# Fitting a minibinder to dihydrofolate reductase

The binder covers a stretch of loops and helices on dihydrofolate reductase from Enterobacterales, where lysines and arginines surround hydrophobic side chains and exposed backbone.

Target sequence: MLNNPLMVRERVMNITLIAAMERSNGIGMAGKLPWRLKGDLAHFKAYTLGKLIVMGTNTLKPFKKPLPGRRTVLLTRSNELMSKFGNTVEYASSVEQVLALAQGEDELVIAGGAQVYETFMPYATRLIITYVHADVRSDSFFPTISSQWELLDNQAFSKDEDNEYAFNICRYELAK

Starting binder, 71 residues: SEEKFMKEMLKYMEDYEDDEYLEDFMQEWEDSGGSDEVFEKFKYMFEFILVFYLDDDDADDIFDFFASLLQ

Structure prediction before any mutation:
């Protein structure tokens, strides 16, 4: 047990990236989501409620307060944002600081944006990806998902009055 | 109407989002000549606020009120 790093790693917290992307891995345009998917909002709410989440500067900056019902870590070096949010969120400027704040948690959920996804991808153990059936212009992107990720679940959803595009919600784990 | 919807939506969102961010949204919509594409982006951000900051029943009532403004 003491000399088995894989056993120690298996006891380590799960790190999940949750994201929605169009066919070219685009996740945003000019700081905004380029689609309307109420079903994806409901999914994100249900998945993240009650959990520790990490957000970057651009994801949280438009809001006056954090998403309720979550413990939020803002990954930032901005003193201005620290002044704005005060003690309503926790702060980190590195992965190491995030992991220190997350001690004792079963799961850490990475909720975006693009730089935060890229920063945490090397540490991720799960991906929850909404694939939006759209080709839309984007200026921010989710990192490439390599073949080492194993698809475990794939749920399809139709376009309708509340969802501008059809989409699939896919769950991945690292292949063993 | 979309203009009436936008005015009421922005007023409601002032409790949840920064004034500068809301002003940027309004400026984008005006610059587009009131385009449907920009309007849908506003509507989605408003729906985000309702989904995450309110109980489901309250959110449905507010959706219904704002939908009536589009008539």
């Amino acid at each position: 047990m003491l000399n088995n790093p894989l056993m120690v790693r298996e006891r380590v917290m799960n790190i999940t990236l949750i994201a929605a992307m169009e066919r070219s891995n685009g996740i945003g345009m000019a700081g905004k989501l380029p689609w309307r998917l109420k079903g994806d909002l409901a999914h994100f709410k249900a998945y993240t409620l009650g959990k520790l989440i990490v957000m970057g500067t651009n994801t949280l900056k438009p809001f006056k307060k954090p998403l309720p019902g979550r413990r939020t870590v803002l990954l930032t070096r901005s003193n201005e944002l620290m002044s704005k949010f005060g003690n309503t969120v926790e702060y980190a400027s590195s992965v190491e600081q995030v992991l220190a704040l997350a001690q004792g948690e079963d799961e850490l959920v990475i909720a975006g944006g693009a730089q935060v996804y890229e920063t945490f991808m090397p540490y991720a153990t799960r991906l929850i990806i909404t694939y939006v059936h759209a080709d839309v212009r984007s200026d921010s992107f989710f990192p490439t998902i390599s073949s080492q990720w194993e698809l475990l679940d794939n749920q399809a959803f139709s376009k309708d009055e509340d969802n501008e595009y059809a989409f699939n919600i896919c769950r991945y784990e690292l292949a063993k | 109407s979309e203009e009436k919807f936008m005015k009421e939506m922005l007023k409601y969102m002032e409790d949840y989002e920064d004034d500068e961010y809301l002003e940027d949204f309004m400026q984008e919509w005006e610059d587009s000549g009131g385009s449907d594409e920009v309007f849908e982006k506003f509507k989605y951000m408003f729906e985000f606020i309702l989904v995450f900051y309110l109980d489901d029943d309250d959110a449905d009532d507010i959706f219904d009120f704002f939908a009536s403004l589009l008539q």

All structures and binding changes here are computed by a model, not measured. Each trial makes swaps in the best binder so far, called the reference, and is compared with it. Swapped residues belong to the binder, and the residues they contact belong to the target.

## Across the contact surface

What does D18T/F52N/Y53P do? Asp18 bonds to Pro62's backbone and pairs with Lys84, Phe52 packs against Phe44, Lys45, Leu67 and Arg70, and Tyr53 lies along Lys65 to Pro68. Predicted affinity is lower, and no reliable pose emerges. Losing two aromatic rings while putting proline into a helix may be too disruptive.

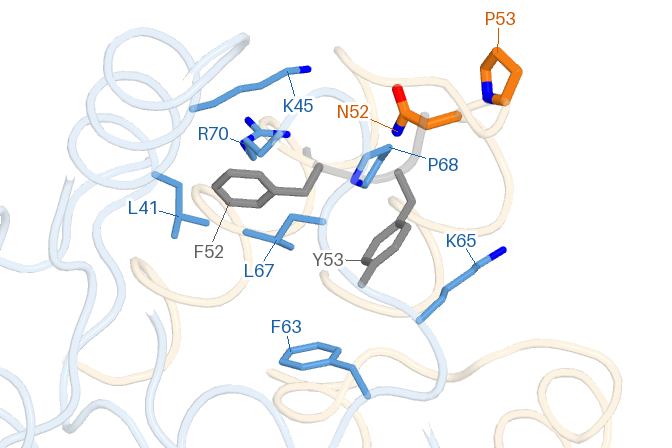
F52N/Y53P overlaid on the reference pose near the target's Lys45, Leu67 and Pro68, with old side chains gray, new ones orange and target residues blue. Each close-up shows one of several predicted models, with close polar atoms joined by dashes; the text follows the consensus of the predictions, so the two can differ.

How does Y21F/E40P/F63Y fare? Tyr21 rests on Pro62, Glu40 pairs with Arg36, and the binder's Phe63 touches Lys38. Predicted affinity is about the same. Phe21 adds Lys32, Pro40 packs on Arg36, and Tyr63 has no steady partner, so gains and losses may cancel.

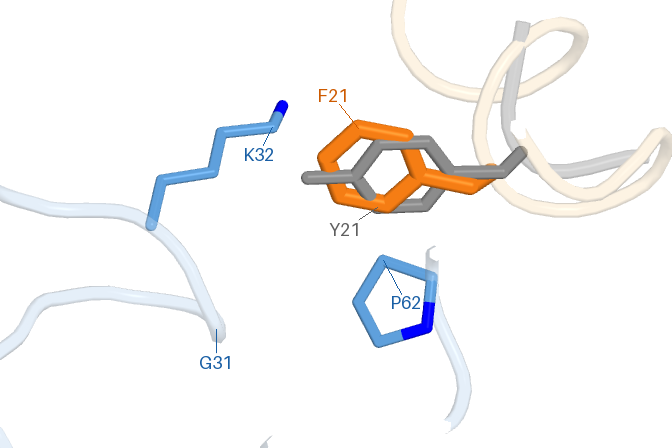
Y21F beside the target's Gly31, Lys32 and Pro62.

What follows from D18K/F25M/Y44R? Asp18 holds Pro62 and Lys84, Phe25 touches Lys32, and Tyr44 covers Leu33, Trp35, Arg36, Leu37 and Leu41. The variant has lower predicted affinity and cannot be placed with confidence. Lys18 could repel Lys84, though no swap is isolated.

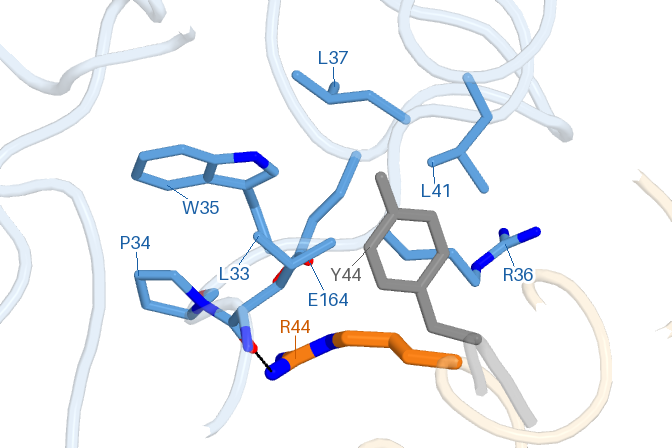
Y44R with the target's Leu33, Trp35, Arg36 and Glu164.

## The target's Trp35 loop

What about E14Q/K41H/Y44W? Glu14 hydrogen-bonds to Lys64 through backbone, Lys41 has no steady partner, and Tyr44 covers the loop. Predicted affinity holds level. Gln14 keeps the bond, His41 meets Lys32, and Trp44 reaches Lys38 and bonds to Trp35's backbone. The larger ring apparently does much the same job.

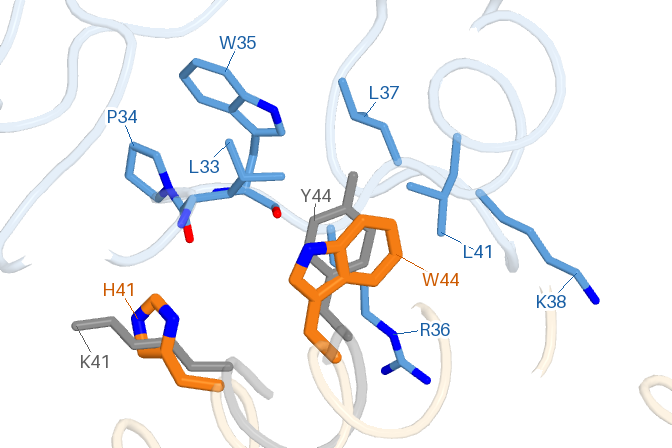
Y44W/K41H near the target's Leu33, Trp35, Arg36 and Lys38.

What does Y44R do alone, replacing the ring that spans Leu33 to Leu41? Predicted affinity is essentially unchanged. Arg44 packs on Trp35 and Arg36 and forms a salt bridge with Glu164, which may offset the lost leucine contacts. This swap alone therefore does not explain the earlier drop with D18K/F25M/Y44R.

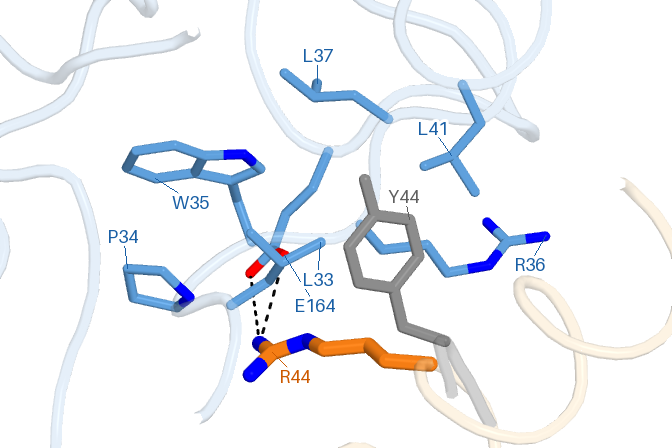
Y44R beside the target's Trp35, Arg36 and Glu164.

## From the target's Pro62 loop to its charged rim

What happens with E17Y, where the binder's loop glutamate lies against the target's Phe63? Predicted affinity is much higher, and this variant becomes the reference. Tyr17 packs on both Pro62 and Phe63. An aromatic ring probably suits this nonpolar patch far better than a carboxylate, which is costly to shield from water.

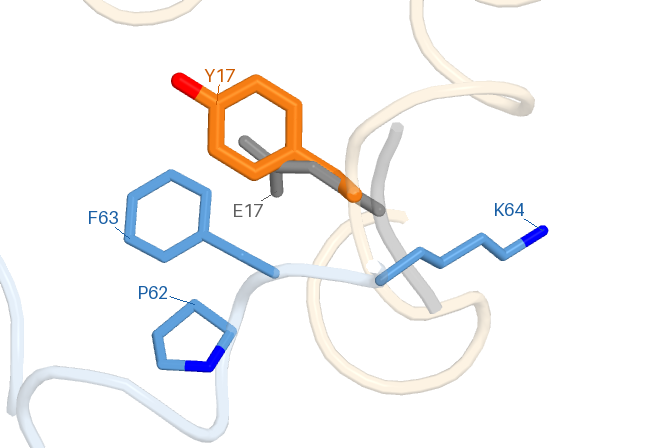
E17Y with the target's Pro62, Phe63 and Lys64.

How does E28L, which removes a salt bridge to Lys32, compare? It leaves predicted affinity about where it was. Leu28 finds no lasting contact, suggesting that the bridge contributes little.

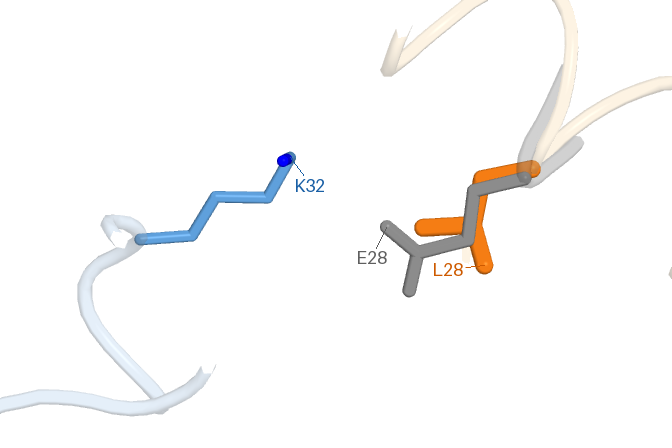
E28L near the target's Lys32.

What comes of D18T/K41E/F52Q? Asp18 contacts Pro62 and Lys84, Lys41 grazes Leu33, and Phe52 sits among Leu41, Phe44, Lys45, Leu67 and Arg70. Predicted affinity is higher, so all three swaps join the reference. Thr18 keeps the backbone bond, Glu41 pairs with Lys32, and Gln52 hydrogen-bonds to Arg70 and Leu41's backbone. These polar matches plausibly help, but their shares cannot be separated.

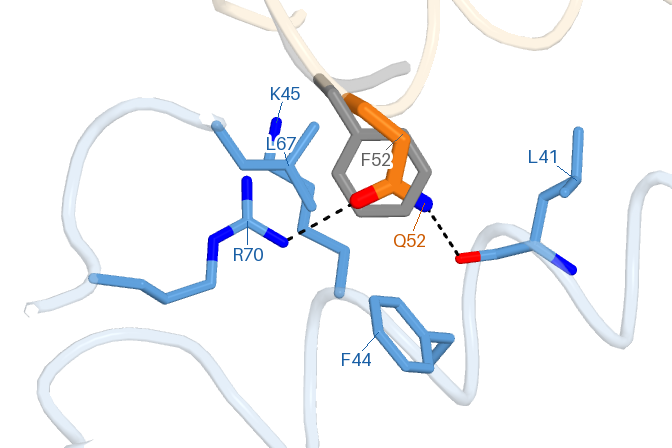
F52Q among the target's Leu41, Phe44, Lys45, Leu67 and Arg70.

## The binder's loop and third helix

What is the effect of E14W/T18W/Y44M? Glu14 bonds to Lys64, Thr18 contacts Pro62 and Lys84, and Tyr44 covers the Trp35 loop, bonding to Leu37's backbone. Predicted affinity is much lower. Trp14 loses contact, Trp18 packs on Pro62 and Phe63 without the backbone bond, and Met44 touches only Arg36. Weakening three attachments together probably accounts for the drop.

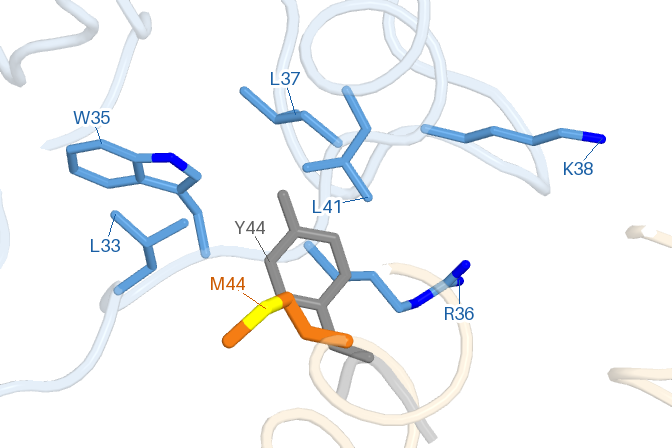
Y44M near the target's Leu33, Trp35, Arg36 and Leu37.

Where does F39Y/Y44R/Q52L lead? Phe39 has no steady contact, Tyr44 covers the Trp35 loop, and Gln52 bonds to Leu41 and Arg70. There is no real change in predicted affinity. Tyr39 stays off the target, Arg44 bonds to Leu33's backbone, and Leu52 packs against Leu41, Phe44, Lys45 and Leu67. Nonpolar packing seems able to replace glutamine's hydrogen bonds.

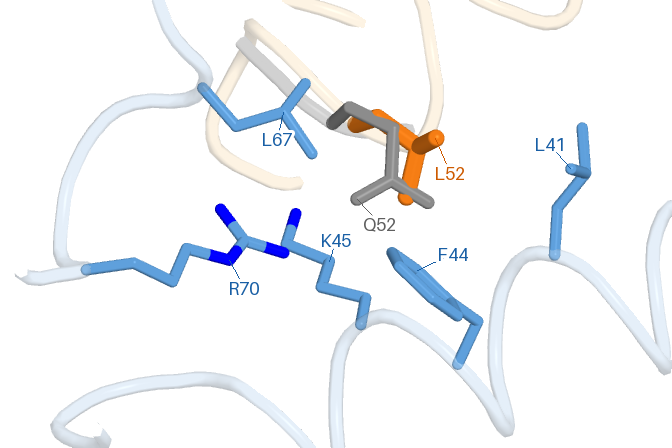
Q52L among the target's Leu41, Phe44, Lys45 and Leu67.

What does Y21V do, shrinking the side chain that rests on Pro62? Predicted affinity stays similar. Val21 still reaches Pro62, so a modest hydrophobic group appears sufficient.

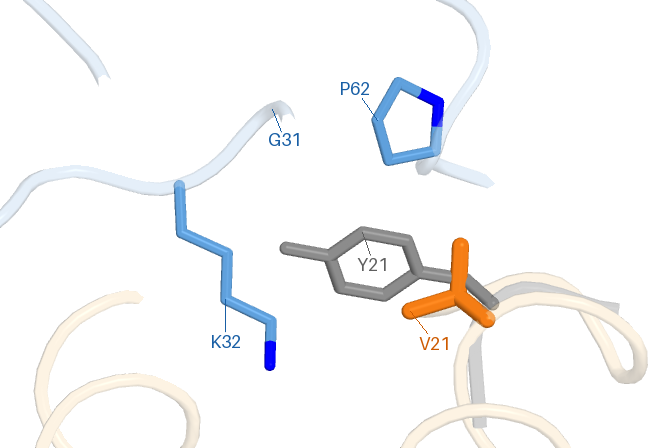
Y21V beside the target's Gly31, Lys32 and Pro62.

And Y17F/Y44R/Q52N? Tyr17 packs on Pro62 and Phe63, Tyr44 covers the Trp35 loop, and Gln52 links Leu41 with Arg70. This time predicted affinity is lower. Phe17 keeps both contacts and Arg44 pairs with Glu164, while Asn52 holds Arg70 and Leu67 but loses Leu41 and Lys45. Asparagine may be too short, although Tyr17's missing hydroxyl could also matter.

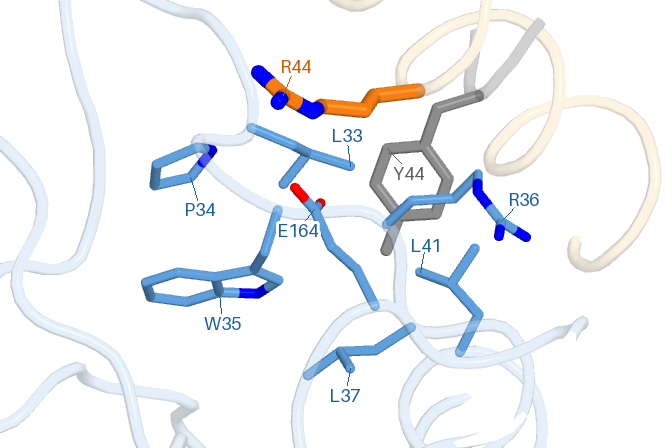
Y44R with the target's Leu33, Pro34, Trp35, Arg36 and Glu164.

How does Y21F/F48I/V51I turn out? Tyr21 touches Pro62, Phe48 packs against Leu41, Phe63 and Leu67, and Val51 meets Lys38, Leu41 and Lys45. Predicted affinity is comparable. Phe21 adds Lys32, Ile48 loses Leu67, and both isoleucines retain Leu41. This patch seems to accept different hydrophobic shapes.

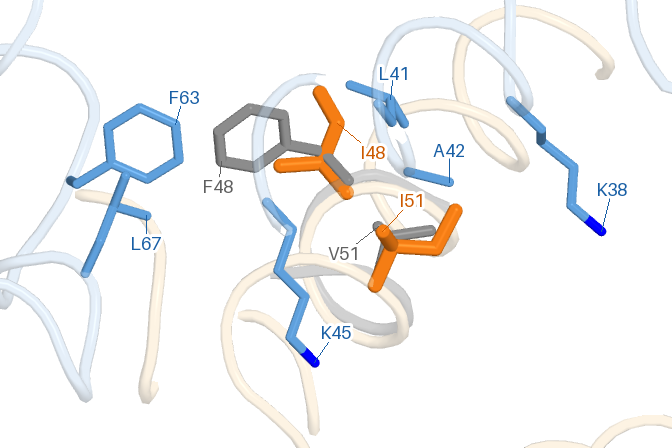
V51I/F48I near the target's Lys38, Leu41, Lys45, Phe63 and Leu67.

What results from Y21F/E28K/E47K? Tyr21 rests on Pro62, while Glu28 and Glu47 pair with Lys32 and Arg36. Predicted affinity neither rises nor falls appreciably. Phe21 again adds Lys32, Lys28 has no partner, and Lys47 finds Asp162. The binder's Glu37 picks up Arg36, suggesting that these surface charges can readily change partners.

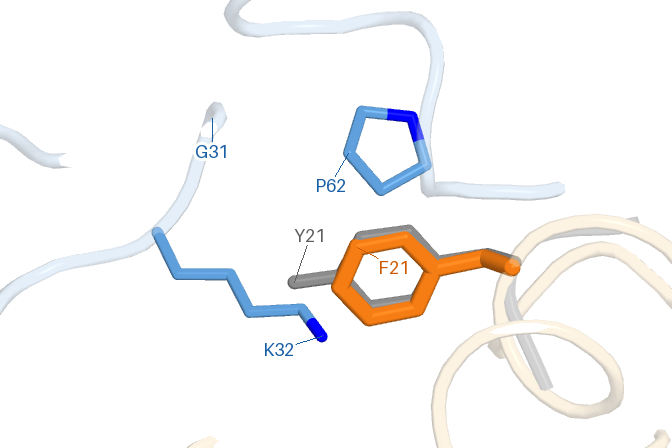
Y21F with the target's Gly31, Lys32 and Pro62.

What does T18L do, where threonine bonds to Pro62's backbone and touches Lys84? It gives much lower predicted affinity. Leu18 keeps the bond and packs on Pro62, but loses Lys84. These contacts hardly explain so large a drop; the binder's loop may need a small polar residue here.

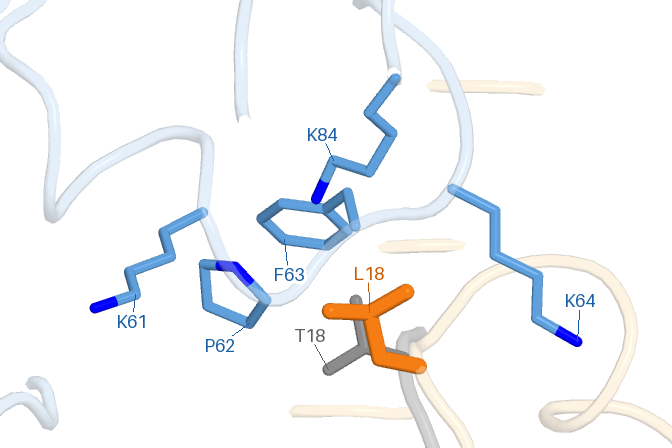
T18L near the target's Pro62, Phe63 and Lys84.

What happens with F25K/Y44R/E47A? Phe25 now has no steady contact, Tyr44 covers the Trp35 loop, and Glu47 pairs with Arg36. Predicted affinity is higher, and all three swaps are kept. Lys25 only brushes Lys32, and Ala47 packs on Arg36. Arg44 lies along Leu33 to Arg36, bonding to Leu33's backbone and pairing with Glu164. Since Y44R alone made no difference earlier, the gain probably involves the other swaps or the changed surroundings.

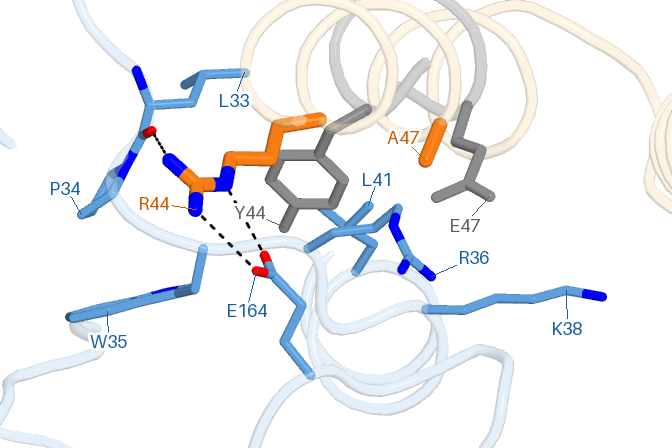
Y44R/E47A beside the target's Leu33, Trp35, Arg36 and Glu164.

## What the target wants from a binder

The best design overall carries E17Y/D18T/F25K/K41E/Y44R/E47A/F52Q. Its interface is modelled with confidence, and its predicted affinity is much higher than the starting binder's.

Final binder: SEEKFMKEMLKYMEDYYTDEYLEDKMQEWEDSGGSDEVFEEFKRMFAFILVQYLDDDDADDIFDFFASLLQ

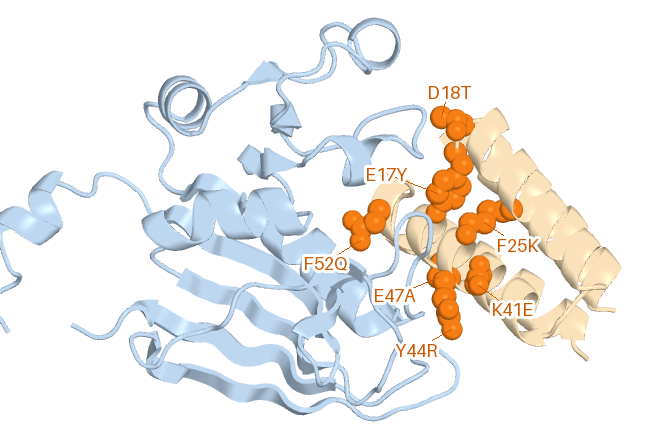
The final complex, with the target pale blue, the binder pale orange and side chains that differ from the start as orange spheres.

The predictions most clearly favor tyrosine at binder position 17, against the target's Pro62 and Phe63. Beside it they favor a small polar residue at 18, with its backbone bonded to Pro62.

Along the binder's third helix, they favor a large side chain with hydrogen-bonding capacity at 44, over the target's Trp35 loop, and hydrophobic residues at 48 and 51, against its Leu41. Position 52 accepts glutamine or leucine, both long enough to reach the target's Leu41 and Lys45. The binder's Tyr53 stays along the target's Lys65 to Pro68, though it is never tested alone. At the rim, the best design pairs its Glu41 with the target's Lys32, while binder positions 21 and 28 are forgiving.

The predictions argue most firmly against leucine at binder position 18. Lysine or tryptophan there, tryptophan at 14, methionine at 44, asparagine at 52 and proline at 53 also deserve caution, although each appears only in combinations with lower predicted affinity.